# Minibinder mutations against Sjogrens syndrome scleroderma autoantigen 1

The target is Sjogrens syndrome scleroderma autoantigen 1 from Nitrososphaerota.

Target sequence: MSSEDSASRIRSAASLLVKGGTLTSDACPKCGGVQVRFANKTTCINCGNEVKAGAAQKAEPEKAAPAQASSGLASAASLIEEKIMLLATEIKNESDISVQKQKAELLESYLRILEKTKSLLG

Starting binder sequence: NSKAKKAAARRFLERLGELLGEIMMQTIEALQKSADKGKRREYREYIRLLMRIYRIYKRLARIMLSN

All structures and binding changes described here are computed predictions, and none has been checked by experiment.

## K58V

The complex with the K58V mutant is predicted to be far tighter than with the starting binder, the initial reference. Lys58, in the binder's second helix, lies against target Val34, whereas valine settles against target Ile45 and Asn46. A compact nonpolar side chain plausibly suits the loop around Ile45 better than a long charged one.

The binder also shifts: its Arg10 and Glu14 form hydrogen bonds to the backbone of target Leu23, while contacts from its first helix to target Ile10, Arg11 and Ala14 are lost. The gain therefore need not be purely local. K58V is carried forward as the reference.

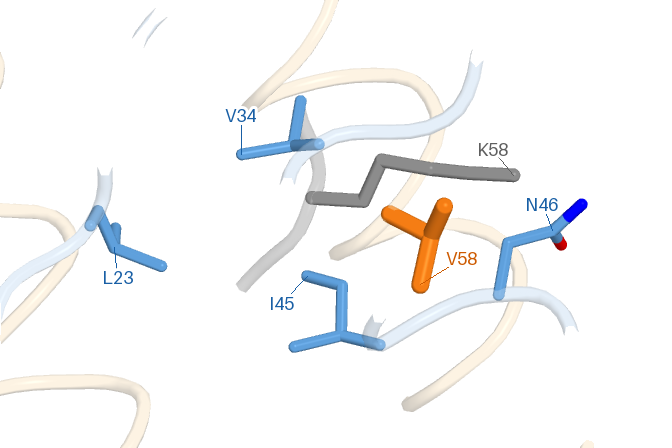
K58V, with the old side chain in gray, the new one in orange, and target Leu23, Val34, Ile45 and Asn46 in blue. These views use one predicted model apiece and draw its polar contacts as dashes; only those that persist from model to model count as bonds in the text.

## I53Q

With I53Q in place, the binder is expected to bind about as well as the reference. Ile53, in the second helix, rests on target Ala104, Leu107 and Glu108. In a shifted pose, glutamine keeps Ala104 and Glu108, trades Leu107 for Leu111 and hydrogen-bonds to the Ala104 backbone, which may offset its lower hydrophobicity.

The binder also gives up its hydrogen bonds to target Leu23, suggesting that they are not essential. The mutation is not kept.

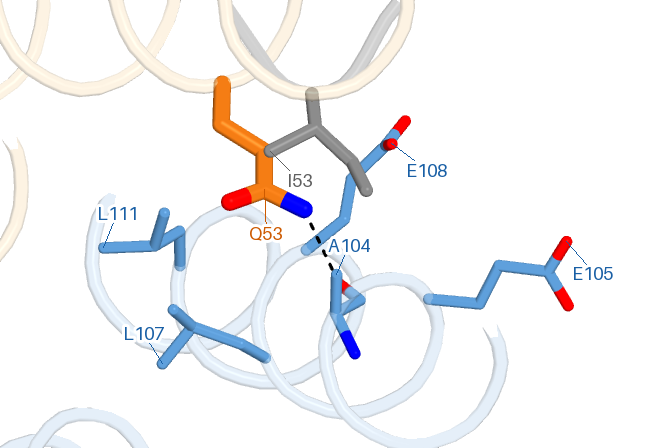
I53Q beside target Ala104, Leu107, Glu108 and Leu111.

## Y54Q

The computed verdict on Y54Q is strongly detrimental. Tyr54, in the second helix, spans target Ile10 and Ile45 and makes a hydrogen bond to the Ile45 backbone. Glutamine finds no lasting contact, and the binder moves. Although glutamine can form hydrogen bonds, it probably lacks the reach and broad ring surface needed to join these isoleucines. The reference keeps Tyr54.

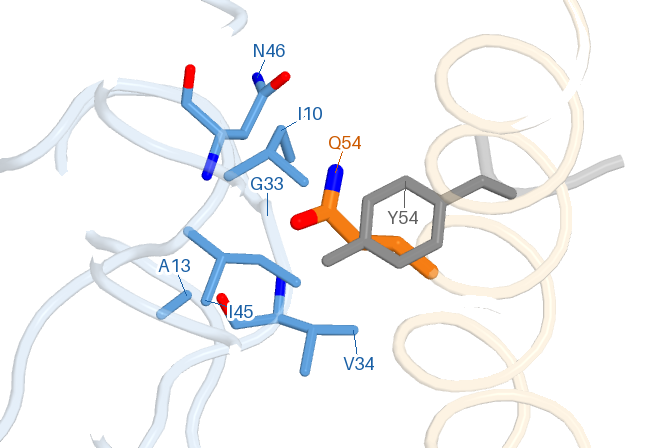
Y54Q with target Ile10, Ala13, Val34 and Ile45.

## M64E

There is reason to expect that M64E makes binding much weaker. Met64, near the end of the second helix, leans on target Lys118. Glutamate forms a salt bridge with that lysine, and the pose changes. Pairing opposite charges looks attractive, but lysine also has a long hydrocarbon stem, and nonpolar contact with it may be worth more here than an ion pair. The mutant is set aside.

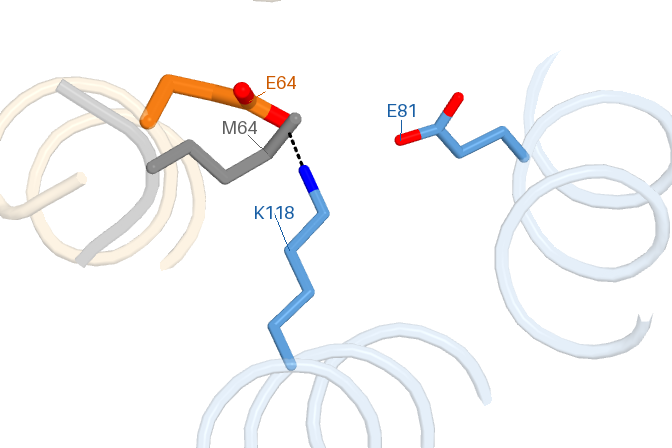
M64E near target Glu81 and Lys118, with the old binder overlaid on the new pose.

## M64Q

Once M64Q is introduced, the binder is predicted to hold the target far more loosely. Glutamine is neutral and close to methionine in length, yet it loses the contact with target Lys118 and finds no steady replacement as the binder repositions. Taken with M64E, this suggests that the cost comes from losing methionine's nonpolar character more than from adding charge. Met64 stays.

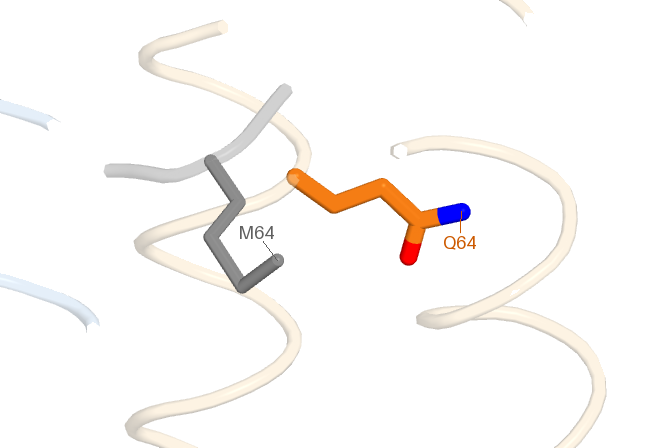
M64Q, with the old binder overlaid on the new pose and no target residue near enough to draw.

## R59Y

In silico, R59Y should sharply lower affinity. Arg59, in the second helix, forms a salt bridge with target Glu115 while sitting close to the like charge of target Arg112. Tyrosine removes that potential repulsion, lies against target Leu111, Arg112 and Glu115, and hydrogen-bonds to Glu115 in an altered pose. The broader packing apparently does not make up for arginine's pairing with Glu115. The reference is unchanged.

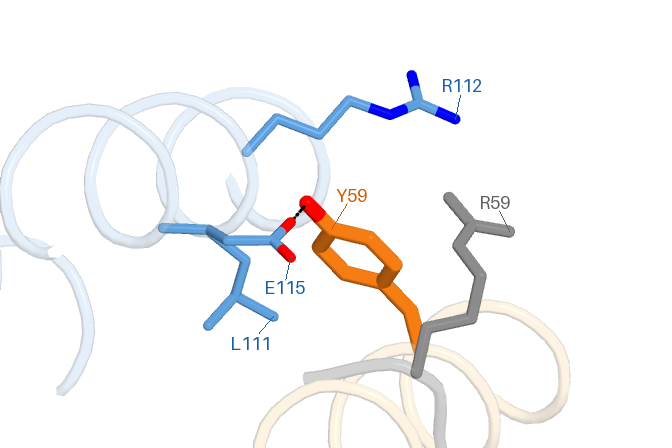
R59Y alongside target Leu111, Arg112 and Glu115.

## Y57E

The modelled complex with Y57E is much looser than with the reference. Tyr57, in the second helix, only grazes target Leu17, Leu23 and Ile45, and glutamate makes no persistent contact once the binder has moved. Such light contacts do not readily explain so large a loss, though a charge may be poorly tolerated beside these nonpolar residues. Tyr57 is retained.

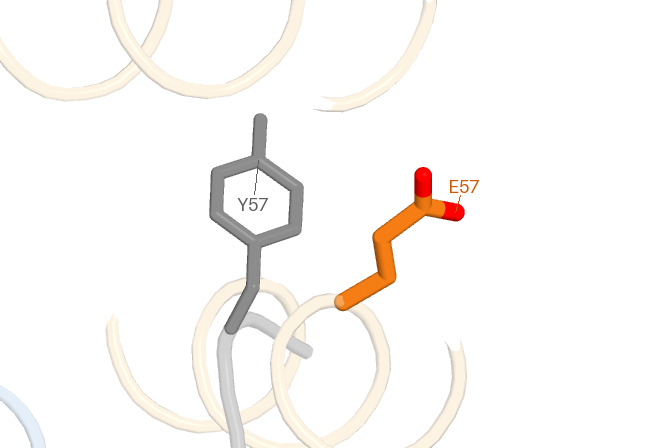
Y57E, with the old binder superimposed on the new pose and no target residue within drawing range.

## Y54L

With Y54L in place, the binder is predicted to bind far worse. Leucine still touches target Ile10 and picks up Ala14 in a shifted pose, but it loses both the packing and the backbone hydrogen bond that tyrosine has with target Ile45. Hydrophobicity alone seems insufficient: like glutamine, leucine does not link the target's Ile10 helix to its Ile45 loop. The mutation is dropped.

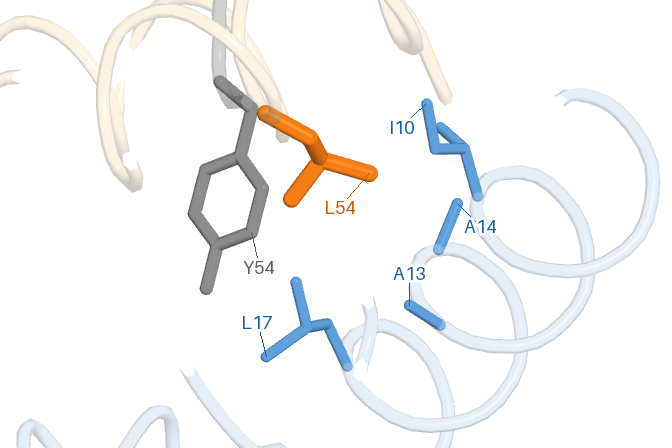
Y54L with target Ile10, Ala13, Ala14 and Leu17, the old binder laid over the new pose.

## V58N

V58N comes out as highly detrimental in the prediction. Valine's contacts with target Ile45 and Asn46 disappear, asparagine establishes none of its own, and the pose changes. Asparagine is close to valine in size, so simply shortening the original lysine is unlikely to account for the benefit of K58V. A nonpolar surface facing Ile45 fits the results for all three residues. Val58 remains.

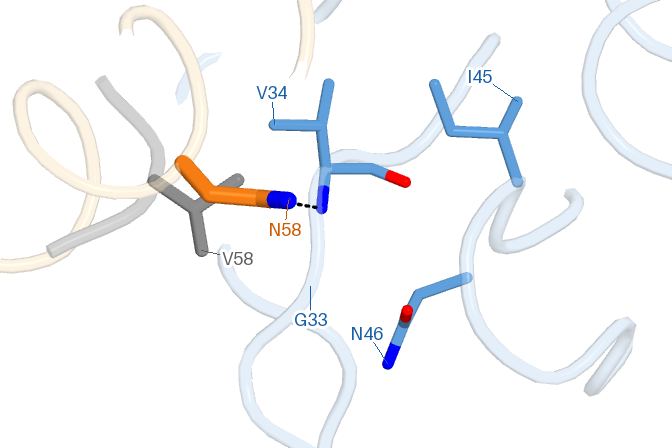
V58N next to target Gly33, Val34, Ile45 and Asn46.

## M51L

M51L can be expected to weaken binding greatly. Met51, in the second helix, sits against target Ser6 and Ile10, which leucine merely brushes. The binder shifts, and its Phe12 loses contact with target Leu114. The swap is chemically conservative, but methionine's longer, unbranched chain may reach a surface that leucine cannot fit as closely. The reference keeps Met51.

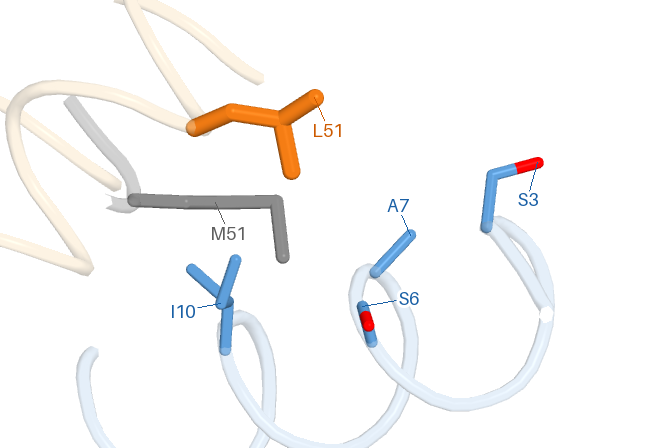
M51L near target Ser3, Ser6, Ala7 and Ile10.

## M25E

Once it carries M25E, the binder is expected to bind much more loosely. Met25, in the first helix, lies along target Arg11. Glutamate could in principle pair with that arginine, but the binder moves and Glu25 has no stable partner on the target. As at position 64, a nearby positive charge does not appear to be reason enough to replace methionine with an acid. The mutation is not adopted.

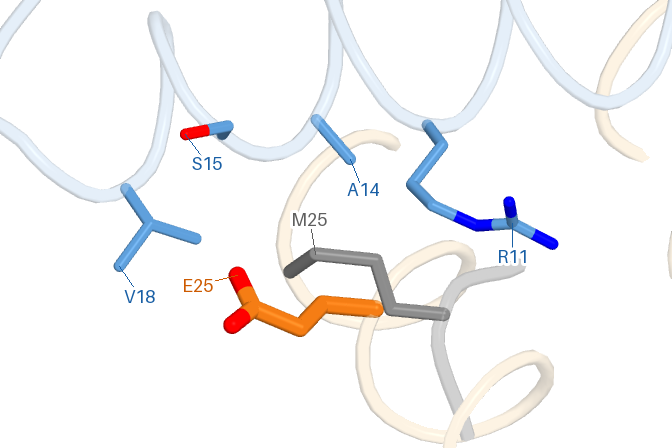
M25E with target Arg11, Ala14, Ser15 and Val18.

## I28W

By calculation, I28W should lower affinity by a wide margin. Ile28, in the first helix, touches target Ala7 and Arg11, while tryptophan keeps only Arg11 and the pose shifts. The larger side chain brings no new partner, and its rigid ring may be hard to accommodate against this part of the target. Ile28 stays.

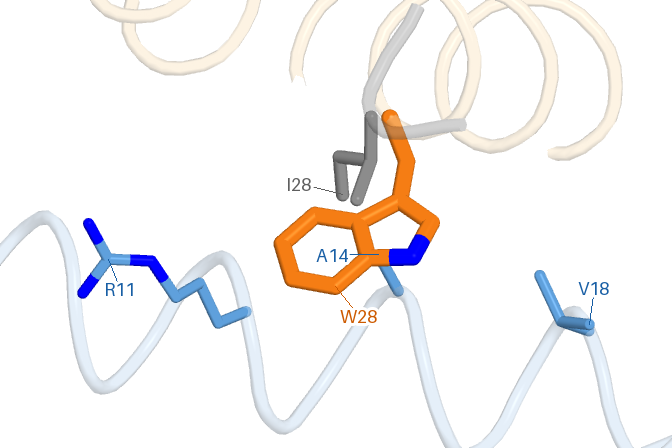
I28W beside target Arg11, Ala14 and Val18, with the old binder overlaid on the new pose.

## I56V

The complex with the I56V mutant is predicted to be tighter than with the reference. Ile56, in the second helix, contacts target Glu108, Leu111 and Arg112. Valine, one carbon smaller, keeps Leu111 and Arg112, and the overall pose holds.

Nearby, binder Arg52 now packs against target Glu108 and binder Leu60 against target Glu115, while binder Glu14 and Met25 lose their respective contacts with target Leu23 and Arg11. Trimming the side chain may let its neighbours seat better on the target helix. I56V is carried forward, making K58V/I56V the reference.

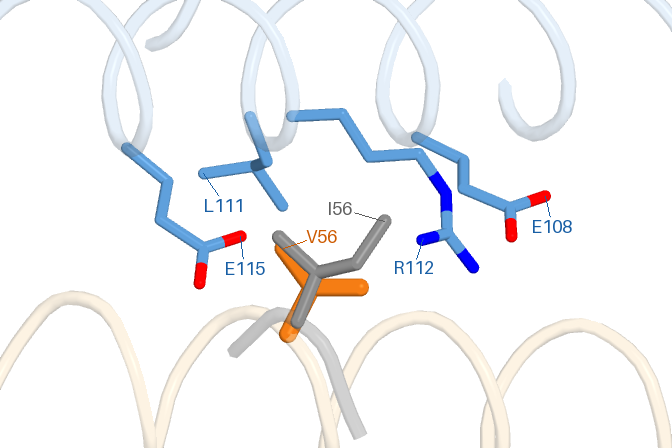
I56V with target Glu108, Leu111, Arg112 and Glu115.

## R59K

With R59K in place, predicted binding is far worse than for the new reference. Arg59 still forms its salt bridge with target Glu115 in that reference, but the lysine mutant cannot be placed reliably on the target, so its contacts are unknown. Together with R59Y, the result tentatively points to a need for arginine's reach or its guanidinium group, beyond positive charge alone. Arg59 is kept.

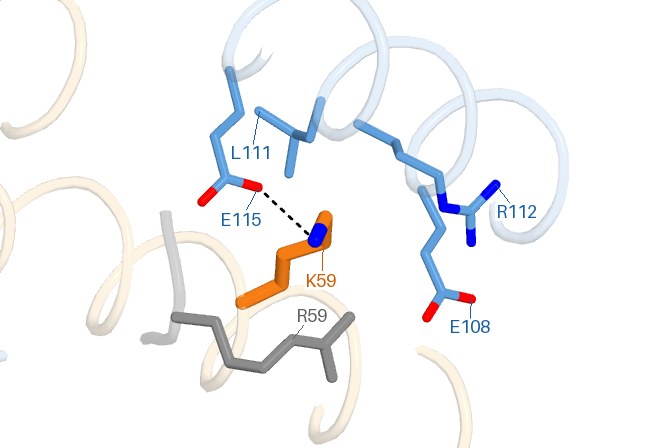
R59K shown with target Glu108, Leu111, Arg112 and Glu115.

## Y54F

The predicted effect of Y54F is severely detrimental. In the reference, Tyr54 nestles against target Ile10, Ala13 and Ile45. Phenylalanine meets target Leu17 instead, and as the binder shifts, its Gln26 loses a hydrogen bond to target Lys92 and its Glu42 and Tyr43 leave target Ile97.

Only the hydroxyl has been removed, so it may help position the ring. Its exact role is uncertain, because this reference no longer shows the hydrogen bond to target Ile45. What glutamine, leucine and phenylalanine share is a failure to stay on Ile45. Tyr54 remains.

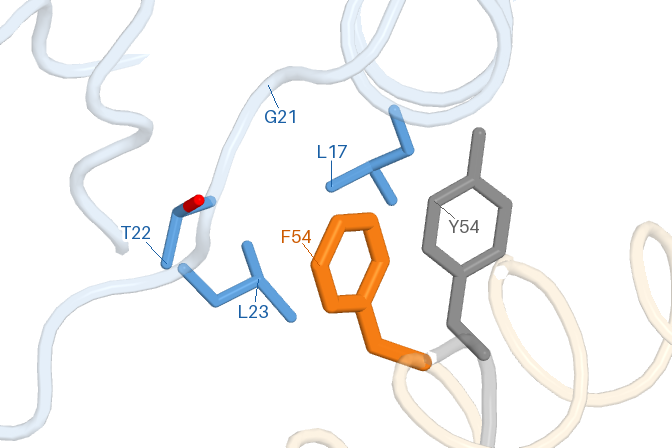
Y54F near target Leu17, Gly21, Thr22 and Leu23, with the old binder superimposed on the new pose.

## R62M

There is reason to expect that R62M leaves binding about the same. Arg62, late in the second helix, has no consistent target contact in the reference, and methionine only skims target Asn46. The pose shifts, bringing binder Tyr54 onto target Leu17 and binder Tyr57 onto target Leu23, without evident benefit. Position 62 seems peripheral, and the reference stands.

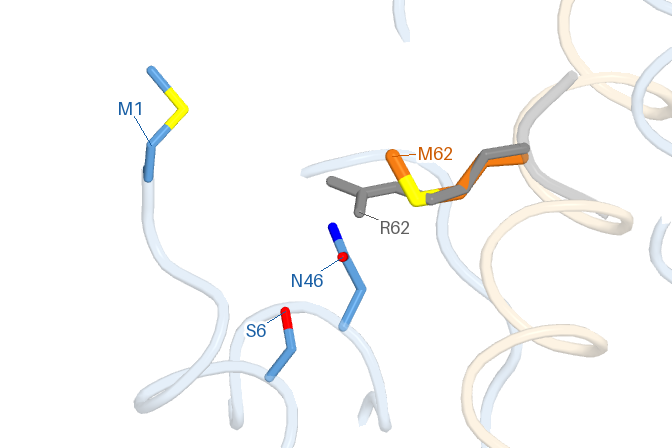
R62M with target Met1, Ser6 and Asn46.

## I23E

Once I23E is made, the modelled binder holds the target more loosely. Ile23, in the first helix, presses against target Ile91 and Lys92. Glutamate keeps Ile91 and adds a hydrogen bond to target Gln100, but it no longer touches Lys92, and binder Gln26 loses its hydrogen bond to the Lys92 backbone. The new polar contact probably cannot repay these losses and the cost of placing a charge beside Ile91. The mutation is not kept.

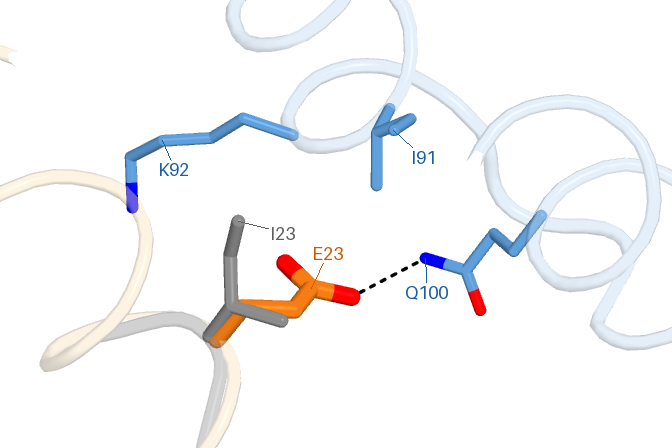
I23E beside target Ile91, Lys92 and Gln100, with the old binder laid over the new pose.

## L60I

In silico, L60I should leave affinity essentially unaltered. Leu60, in the second helix, rests against target Leu114 and Glu115. Isoleucine preserves both contacts and also reaches target Leu111, with no shift in pose. The site appears to accept either nonpolar isomer, and the reference keeps Leu60.

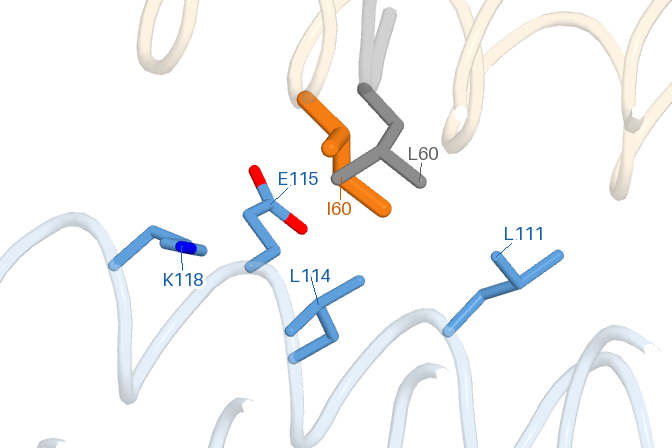
L60I among target Leu111, Leu114, Glu115 and Lys118.

## K58V/I56V

The best design overall is K58V/I56V. It is predicted to bind far better than the starting binder, and its interface is modelled with confidence.

Final binder sequence: NSKAKKAAARRFLERLGELLGEIMMQTIEALQKSADKGKRREYREYIRLLMRIYRVYVRLARIMLSN

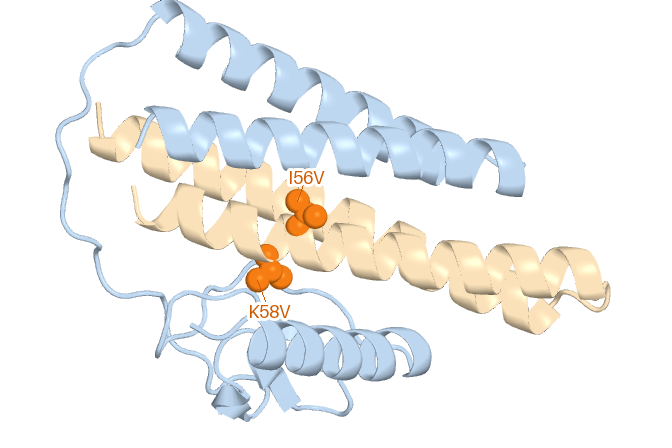
The whole final complex, with the target in pale blue, the binder in pale orange and the side chains changed by K58V/I56V as orange spheres.

## What the target wants from a binder

The predictions favor a binder whose second helix runs along the target from Ile97 to Lys118. Binder Tyr46, Leu49, Ile53, Val56, Leu60, Ile63 and Met64 supply packing, while Glu45, Arg52 and Arg59 pair with target Lys101, Glu108 and Glu115, respectively. On the first helix, Phe12, Leu16, Leu19 and Ile23 cover the target from Glu81 to Lys92, with binder Glu22 and Gln26 making polar contacts to that lysine.

Among the residues tried, the predictions prefer small, nonpolar valine at binder positions 56 and 58, tyrosine at 54 to link target Ile10 and Ile45, arginine at 59, and methionine at 51 and 64. There is some latitude at 53, 60 and 62, which tolerate glutamine, isoleucine and methionine, respectively.

They disfavor glutamate at binder positions 23, 25, 57 and 64, polar amides at 54, 58 and 64, and tryptophan at 28. Even conservative swaps at 51, 54 and 59 are predicted to be costly, and a new salt bridge or hydrogen bond is no assurance of improvement when it replaces nonpolar packing.